Fitting a nanobody to a putative pterin-4-alpha-carbinolamine dehydratase

The surface this nanobody covers has three parts: a patch of beta strands with polar and charged side chains, a loop displaying proline and leucine, and the last few residues of the chain, which form a short tail. They belong to a putative pterin-4-alpha-carbinolamine dehydratase from Actinomycetes.

Target sequence: MASDDSATGPRPLDPDEIDAARPTLPLWEWGDGVIRRSVEAPSFPAAIDFVRRVAEVAERRDHHPDIDIRWRTVTLALSTHSAGGLTVLDLESAREYDSLAPEPSV

Starting nanobody: QLQLVESGGGLVQAGGSMRLSCAASGFIGDNPVGWHRQAPGKQRELVAKIWGDKTRYDDSVKGRFTISRDNTKNTVYLQMNSLKVEDTAVYYCAARVVSAFISRLYWGQGTQVTVSS

All structures and binding effects here are computed, not measured. Each mutant is built on the best design so far, called the reference, and compared with it. Numbering runs sequentially along each chain, without an antibody scheme, and residues belong to the nanobody unless marked as the target's. CDR1, CDR2 and CDR3 are its binding loops.

1. True or false: threonine in place of Asp30 favors binding relative to the starting design. Result: true, predicted binding improves. This CDR1 aspartate rests against target Pro26, and threonine keeps that contact while adding a hydrogen bond to the proline's backbone. A hydroxyl can donate to a backbone carbonyl where a charged aspartate cannot, which may outweigh the loss of a salt bridge between Arg96 and target Glu40. This mutant becomes the reference.

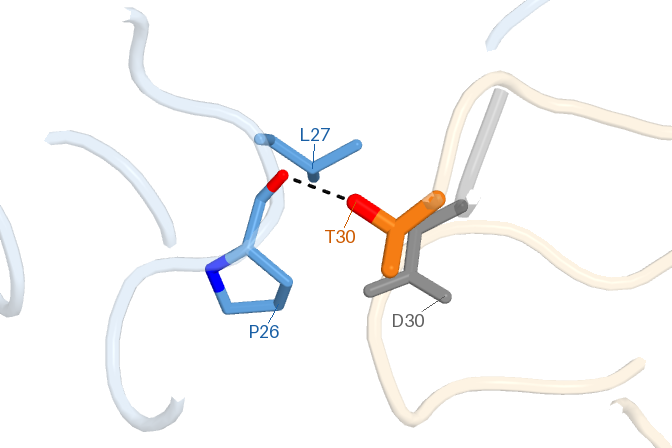
Threonine (orange) in place of Asp30 (gray), with target Pro26 and Leu27 in blue. Throughout, dashed lines are the polar contacts of just the one model drawn; some don't hold up in repeat predictions, and the text doesn't count them.

2. Is threonine in place of Ser99 an improvement over the reference? Result: no, predicted binding is on par. Both side chains at this CDR3 position only graze target Ser38 and Thr73, so the extra methyl group seems to have little to do. Ser99 stays.

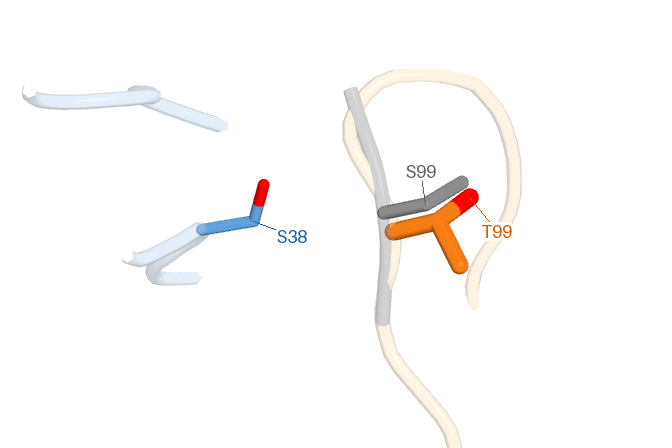
Threonine in place of Ser99, with target Ser38.

3. Does phenylalanine in place of Ser99 weaken the interaction? Result: yes, the modelled interaction is weaker. The ring merely brushes target Glu29, and the nanobody shifts. CDR1 gains contacts around target Pro23 and Pro26, but Thr30 loses its hydrogen bond to the latter, and Val98 leaves target Ser38 and Glu40. The position appears to suit small side chains, and serine is kept.

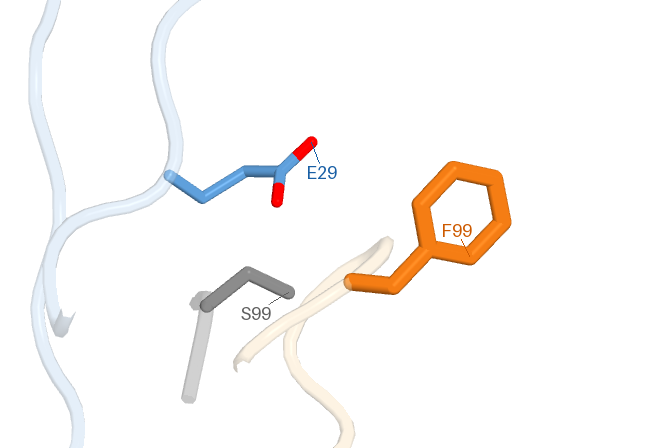
Phenylalanine in place of Ser99 near target Glu29, with the reference overlaid on the new pose.

4. True or false: proline in place of Gly34 favors binding. Result: false, it is predicted to disfavor binding strongly. This CDR1 glycine lies just within reach of target Val106, the last residue of the tail. Proline makes fuller contact, but the nanobody moves, framework residue His36 loses its hydrogen bond to that valine's backbone, and Thr30 leaves target Pro26. The ring may crowd the tail or strain the nanobody's backbone. Gly34 stays.

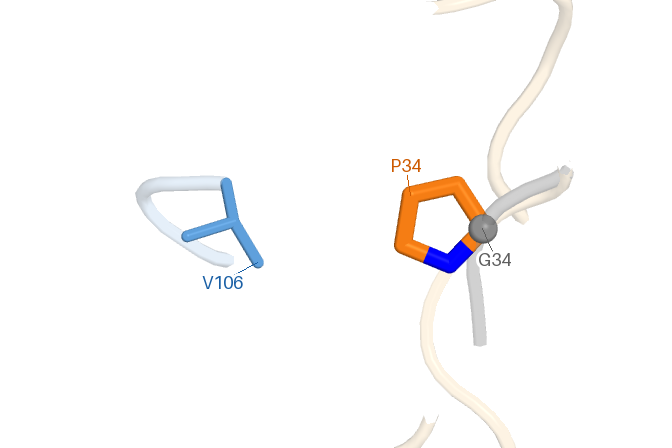
Proline in place of Gly34 near target Val106, with the reference overlaid on the new pose.

5. Is phenylalanine in place of Val33, together with isoleucine in place of Trp51, an improvement? Result: no, predicted binding takes a step backward. Position 33 in CDR1 hardly meets target Val106 either way. In CDR2, isoleucine keeps tryptophan's contacts with target Glu103 and Pro104 and adds target Leu27. Among other rearrangements, Lys49 loses its hydrogen bond to the backbone of target Pro104. Either change could be responsible, and neither is kept.

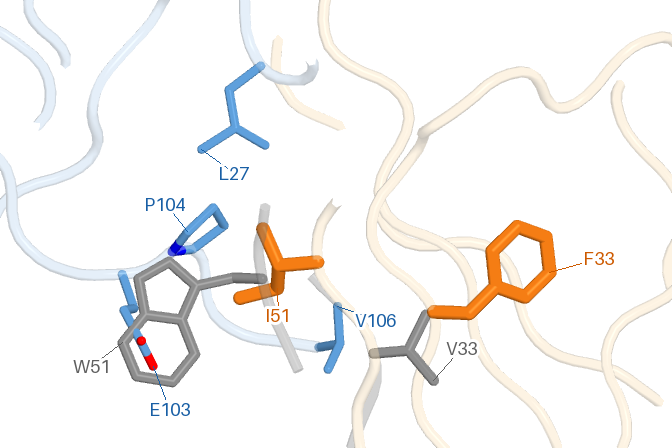
Phenylalanine in place of Val33 and isoleucine in place of Trp51, with target Leu27, Glu103, Pro104 and Val106.

6. Does asparagine in place of Ser103 weaken the interaction? Result: no, computed binding is essentially unaffected. Asparagine preserves this CDR3 position's hydrogen bond to target Glu40 and also lies against it. Arg96 gains a salt bridge to the same glutamate and a hydrogen bond to target Ser105. The contacts do not explain why these additions bring no benefit. Ser103 stays.

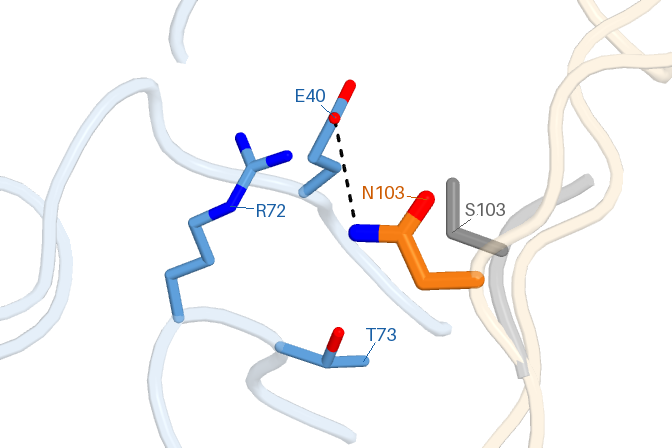
Asparagine in place of Ser103, with target Glu40, Arg72 and Thr73.

7. True or false: aspartate in place of Ala100 favors binding. Result: false, binding is expected to weaken. The backbone of this CDR3 alanine hydrogen-bonds to target Ser38. With aspartate the nanobody shifts, trading that bond for a glancing contact with target Glu29, and Thr30 loses its bond to target Pro26. A negative charge may be unwelcome on strands that already carry target Glu29 and Asp68. Alanine is retained.

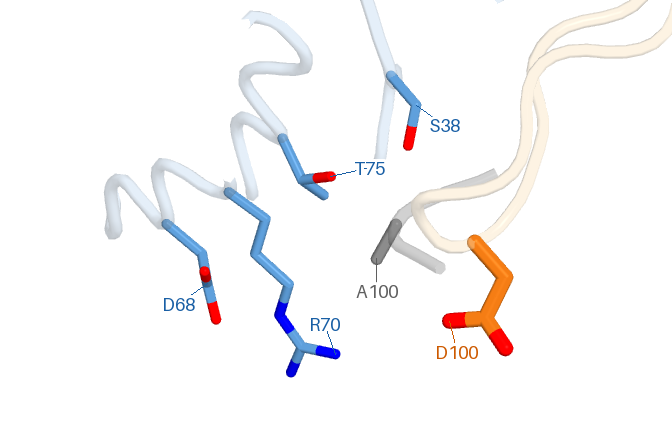
Aspartate in place of Ala100, with target Ser38, Asp68, Arg70 and Thr75.

8. Is lysine in place of Arg96, together with isoleucine in place of Val98, an improvement? Result: yes, a predicted improvement. Lysine keeps arginine's hydrogen bond to the backbone of target Ser105 and forms a salt bridge with target Glu40, linking tail and strands. Isoleucine covers target Ser38 and Glu40 as valine does, with one more carbon, and Pro32 now reaches target Val106. Charge pairing and fuller packing may both help, but their shares cannot be separated. Both CDR3 changes enter the reference.

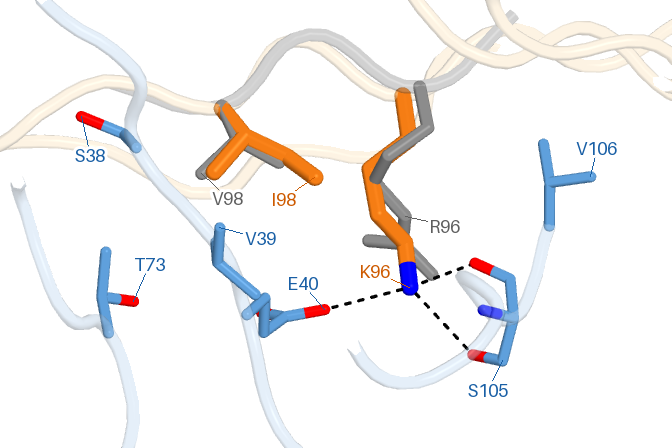
Lysine in place of Arg96 and isoleucine in place of Val98, with target Ser38, Glu40, Ser105, Val106 and neighbors.

9. Does methionine in place of Trp51 weaken the interaction? Result: yes, predicted binding is far weaker. In the current reference, tryptophan spans target Leu27 in the loop and target Glu103 and Pro104 in the tail. Methionine reaches only the tail pair, suggesting that a slim, flexible chain is a poor substitute for the broad ring. Trp51 stays.

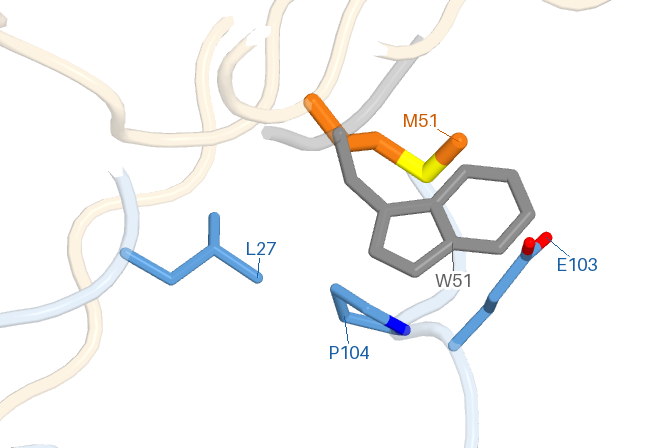
Methionine in place of Trp51, with target Leu27, Glu103 and Pro104.

10. True or false: leucine in place of Trp51, with asparagine in place of Arg56, favors binding. Result: false, modelled binding falls sharply. Leucine touches the same three target residues as tryptophan, though it has less surface to offer. Asparagine gives up arginine's packing and salt bridge with target Glu103, and Lys49 loses its bond to the backbone of target Pro104. A new salt bridge from Lys54 to target Glu103 apparently cannot compensate. The two CDR2 changes are not tested separately, and both are dropped.

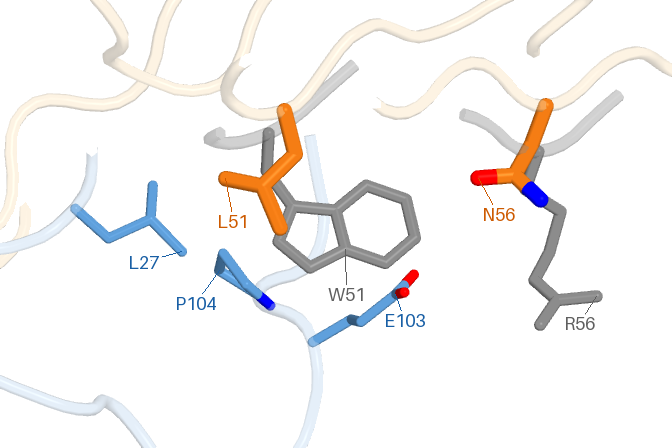
Leucine in place of Trp51 and asparagine in place of Arg56, with target Leu27, Glu103 and Pro104.

11. Is serine in place of Gly34 an improvement? Result: no, it is a large step backward in predicted binding. Like glycine, serine scarcely touches target Val106, yet Pro32 and His36 both lose hold of that residue. Thr30 also loses its bond to target Pro26, while new contacts form with target Pro26, Leu27 and Pro102. Even a small side chain here seems to unseat the tail, so glycine remains.

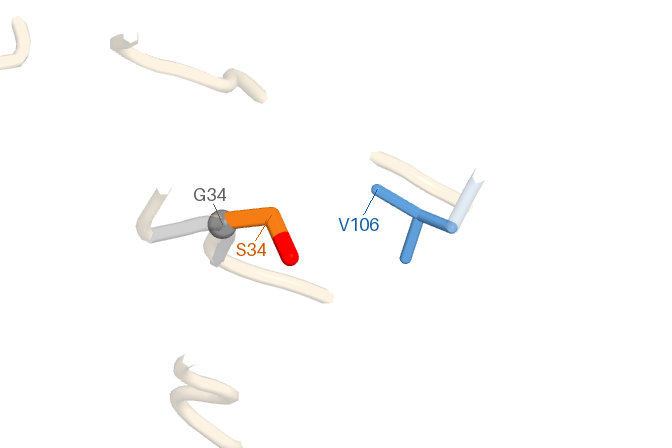
Serine in place of Gly34 near target Val106, with the reference overlaid on the new pose.

12. Does valine in place of Pro32 weaken the interaction? Result: no, the computed interaction tightens greatly. Both residues at this CDR1 position sit against target Pro104 and Val106, and Thr30 actually loses its contacts with target Pro26, so the contacts alone do not explain the gain. Valine may fit the nonpolar tail residues more closely, or free the backbone from proline's constraint. This mutant becomes the reference.

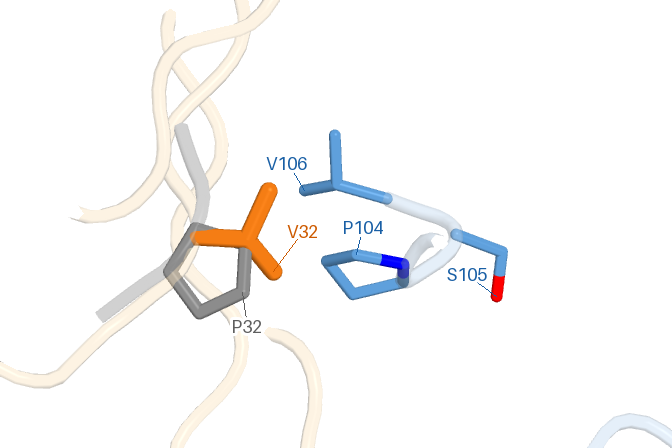
Valine in place of Pro32, with target Pro104, Ser105 and Val106.

13. True or false: tyrosine in place of Gly34 favors binding. Result: false, the prediction is far worse. The mutant cannot be placed reliably on the target, so its contacts are unknown. A plausible reading is that the ring has no room where glycine skims target Val106. The reference stands.

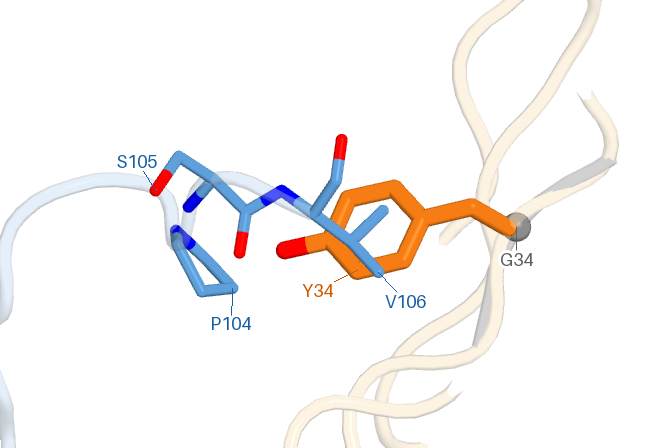
Tyrosine in place of Gly34, overlaid on the reference pose, with target Pro104, Ser105 and Val106.

14. Is methionine in place of Trp51 an improvement now that Val32 is present? Result: no, predicted binding is again much poorer. This time methionine keeps target Leu27 and Pro104 but misses target Glu103, while Lys96 loses a hydrogen bond to target Ser105 and its contact with target Val106. In both backgrounds methionine covers only part of tryptophan's footprint, which may explain the cost. Trp51 stays.

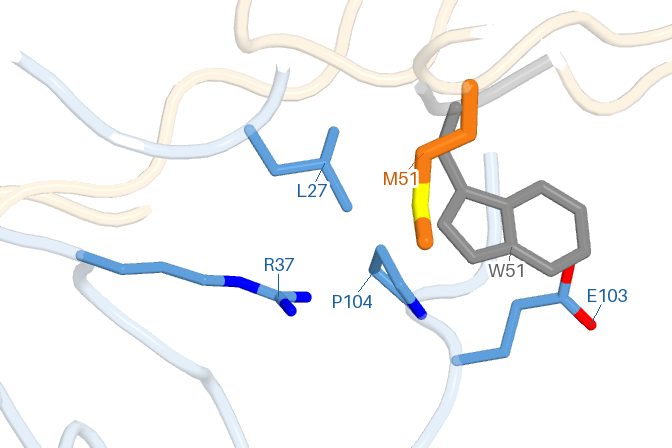
Methionine in place of Trp51, with target Leu27, Arg37, Glu103 and Pro104.

15. Does arginine in place of Val32 weaken the interaction? Result: yes, it is predicted to. Arginine keeps target Pro104 but exchanges target Val106 for target Leu27, and brings its positive charge close to target Arg37. Asn31 replaces Thr30 and Trp51 against that leucine, and Lys96 loses a bond to target Ser105. Repulsion and disturbed packing probably both contribute. Valine is kept.

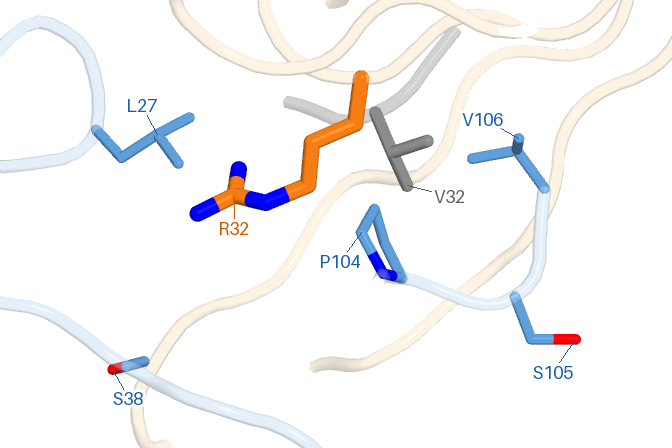
Arginine in place of Val32, with target Leu27, Ser38, Pro104, Ser105 and Val106.

16. True or false: phenylalanine in place of Gly52 favors binding. Result: false, modelled binding weakens. This CDR2 glycine lightly touches target Pro26 and Leu27, whereas the ring presses against target Leu27 and Asp98. Asn31 also meets the leucine, but Thr30 and Trp51 lose it, so the added bulk may displace more useful packing than it supplies. Gly52 stays.

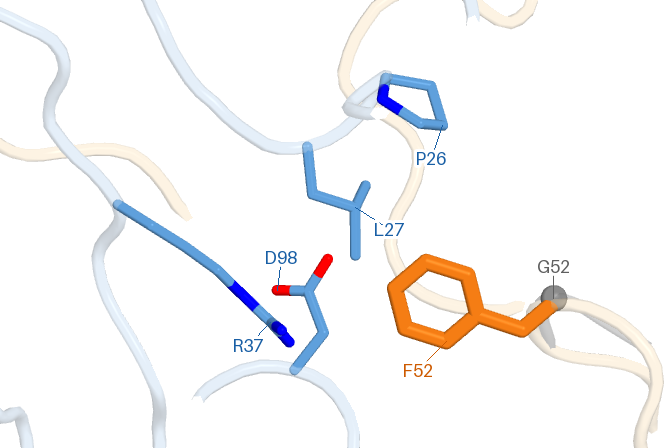
Phenylalanine in place of Gly52 near target Pro26, Leu27, Arg37 and Asp98, with the reference overlaid on the new pose.

The best design overall is mutant 12, which carries Thr30, Val32, Lys96 and Ile98. It is predicted to bind far better than the starting nanobody, and its interface is modelled with confidence.

Final nanobody: QLQLVESGGGLVQAGGSMRLSCAASGFIGTNVVGWHRQAPGKQRELVAKIWGDKTRYDDSVKGRFTISRDNTKNTVYLQMNSLKVEDTAVYYCAAKVISAFISRLYWGQGTQVTVSS

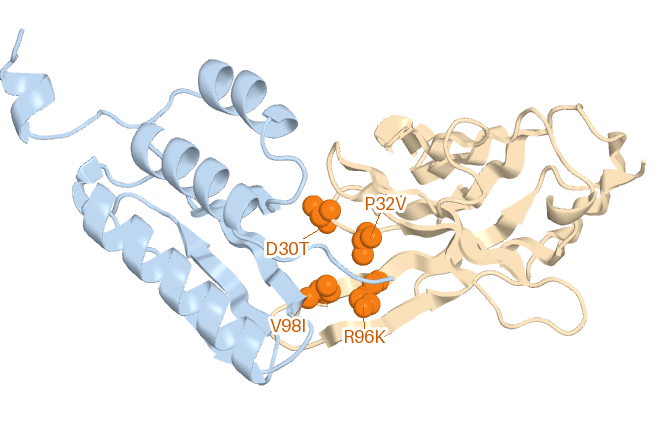
The final complex, with the target pale blue, the nanobody pale orange and the side chains that differ from the start as orange spheres.

What does this target want from a binder? The predictions chiefly favor a close fit around its tail. Nonpolar Val32 lies against target Pro104 and Val106, with Leu105 also covering the latter and His36 bonding to its backbone. The broad ring of Trp51 bridges the tail and target Leu27, while positively charged Lys49 and Arg56 pair with target Glu103.

On the strands, the predictions favor Lys96 and Ile98 as a pair, offering a positive charge and branched packing at target Glu40. Serine or asparagine at position 103 supplies a hydrogen bond to that glutamate, the Ala100 backbone bonds to target Ser38, and Phe101 rests on target Arg70. Beside the target's loop, neutral threonine is preferred to aspartate at position 30.

The predictions argue against replacing Gly34, where proline, serine and tyrosine all fare very badly, and against shrinking Trp51. They also disfavor a bulky ring at position 52 or 99, and charges near their own kind, as with arginine at 32 and probably aspartate at 100.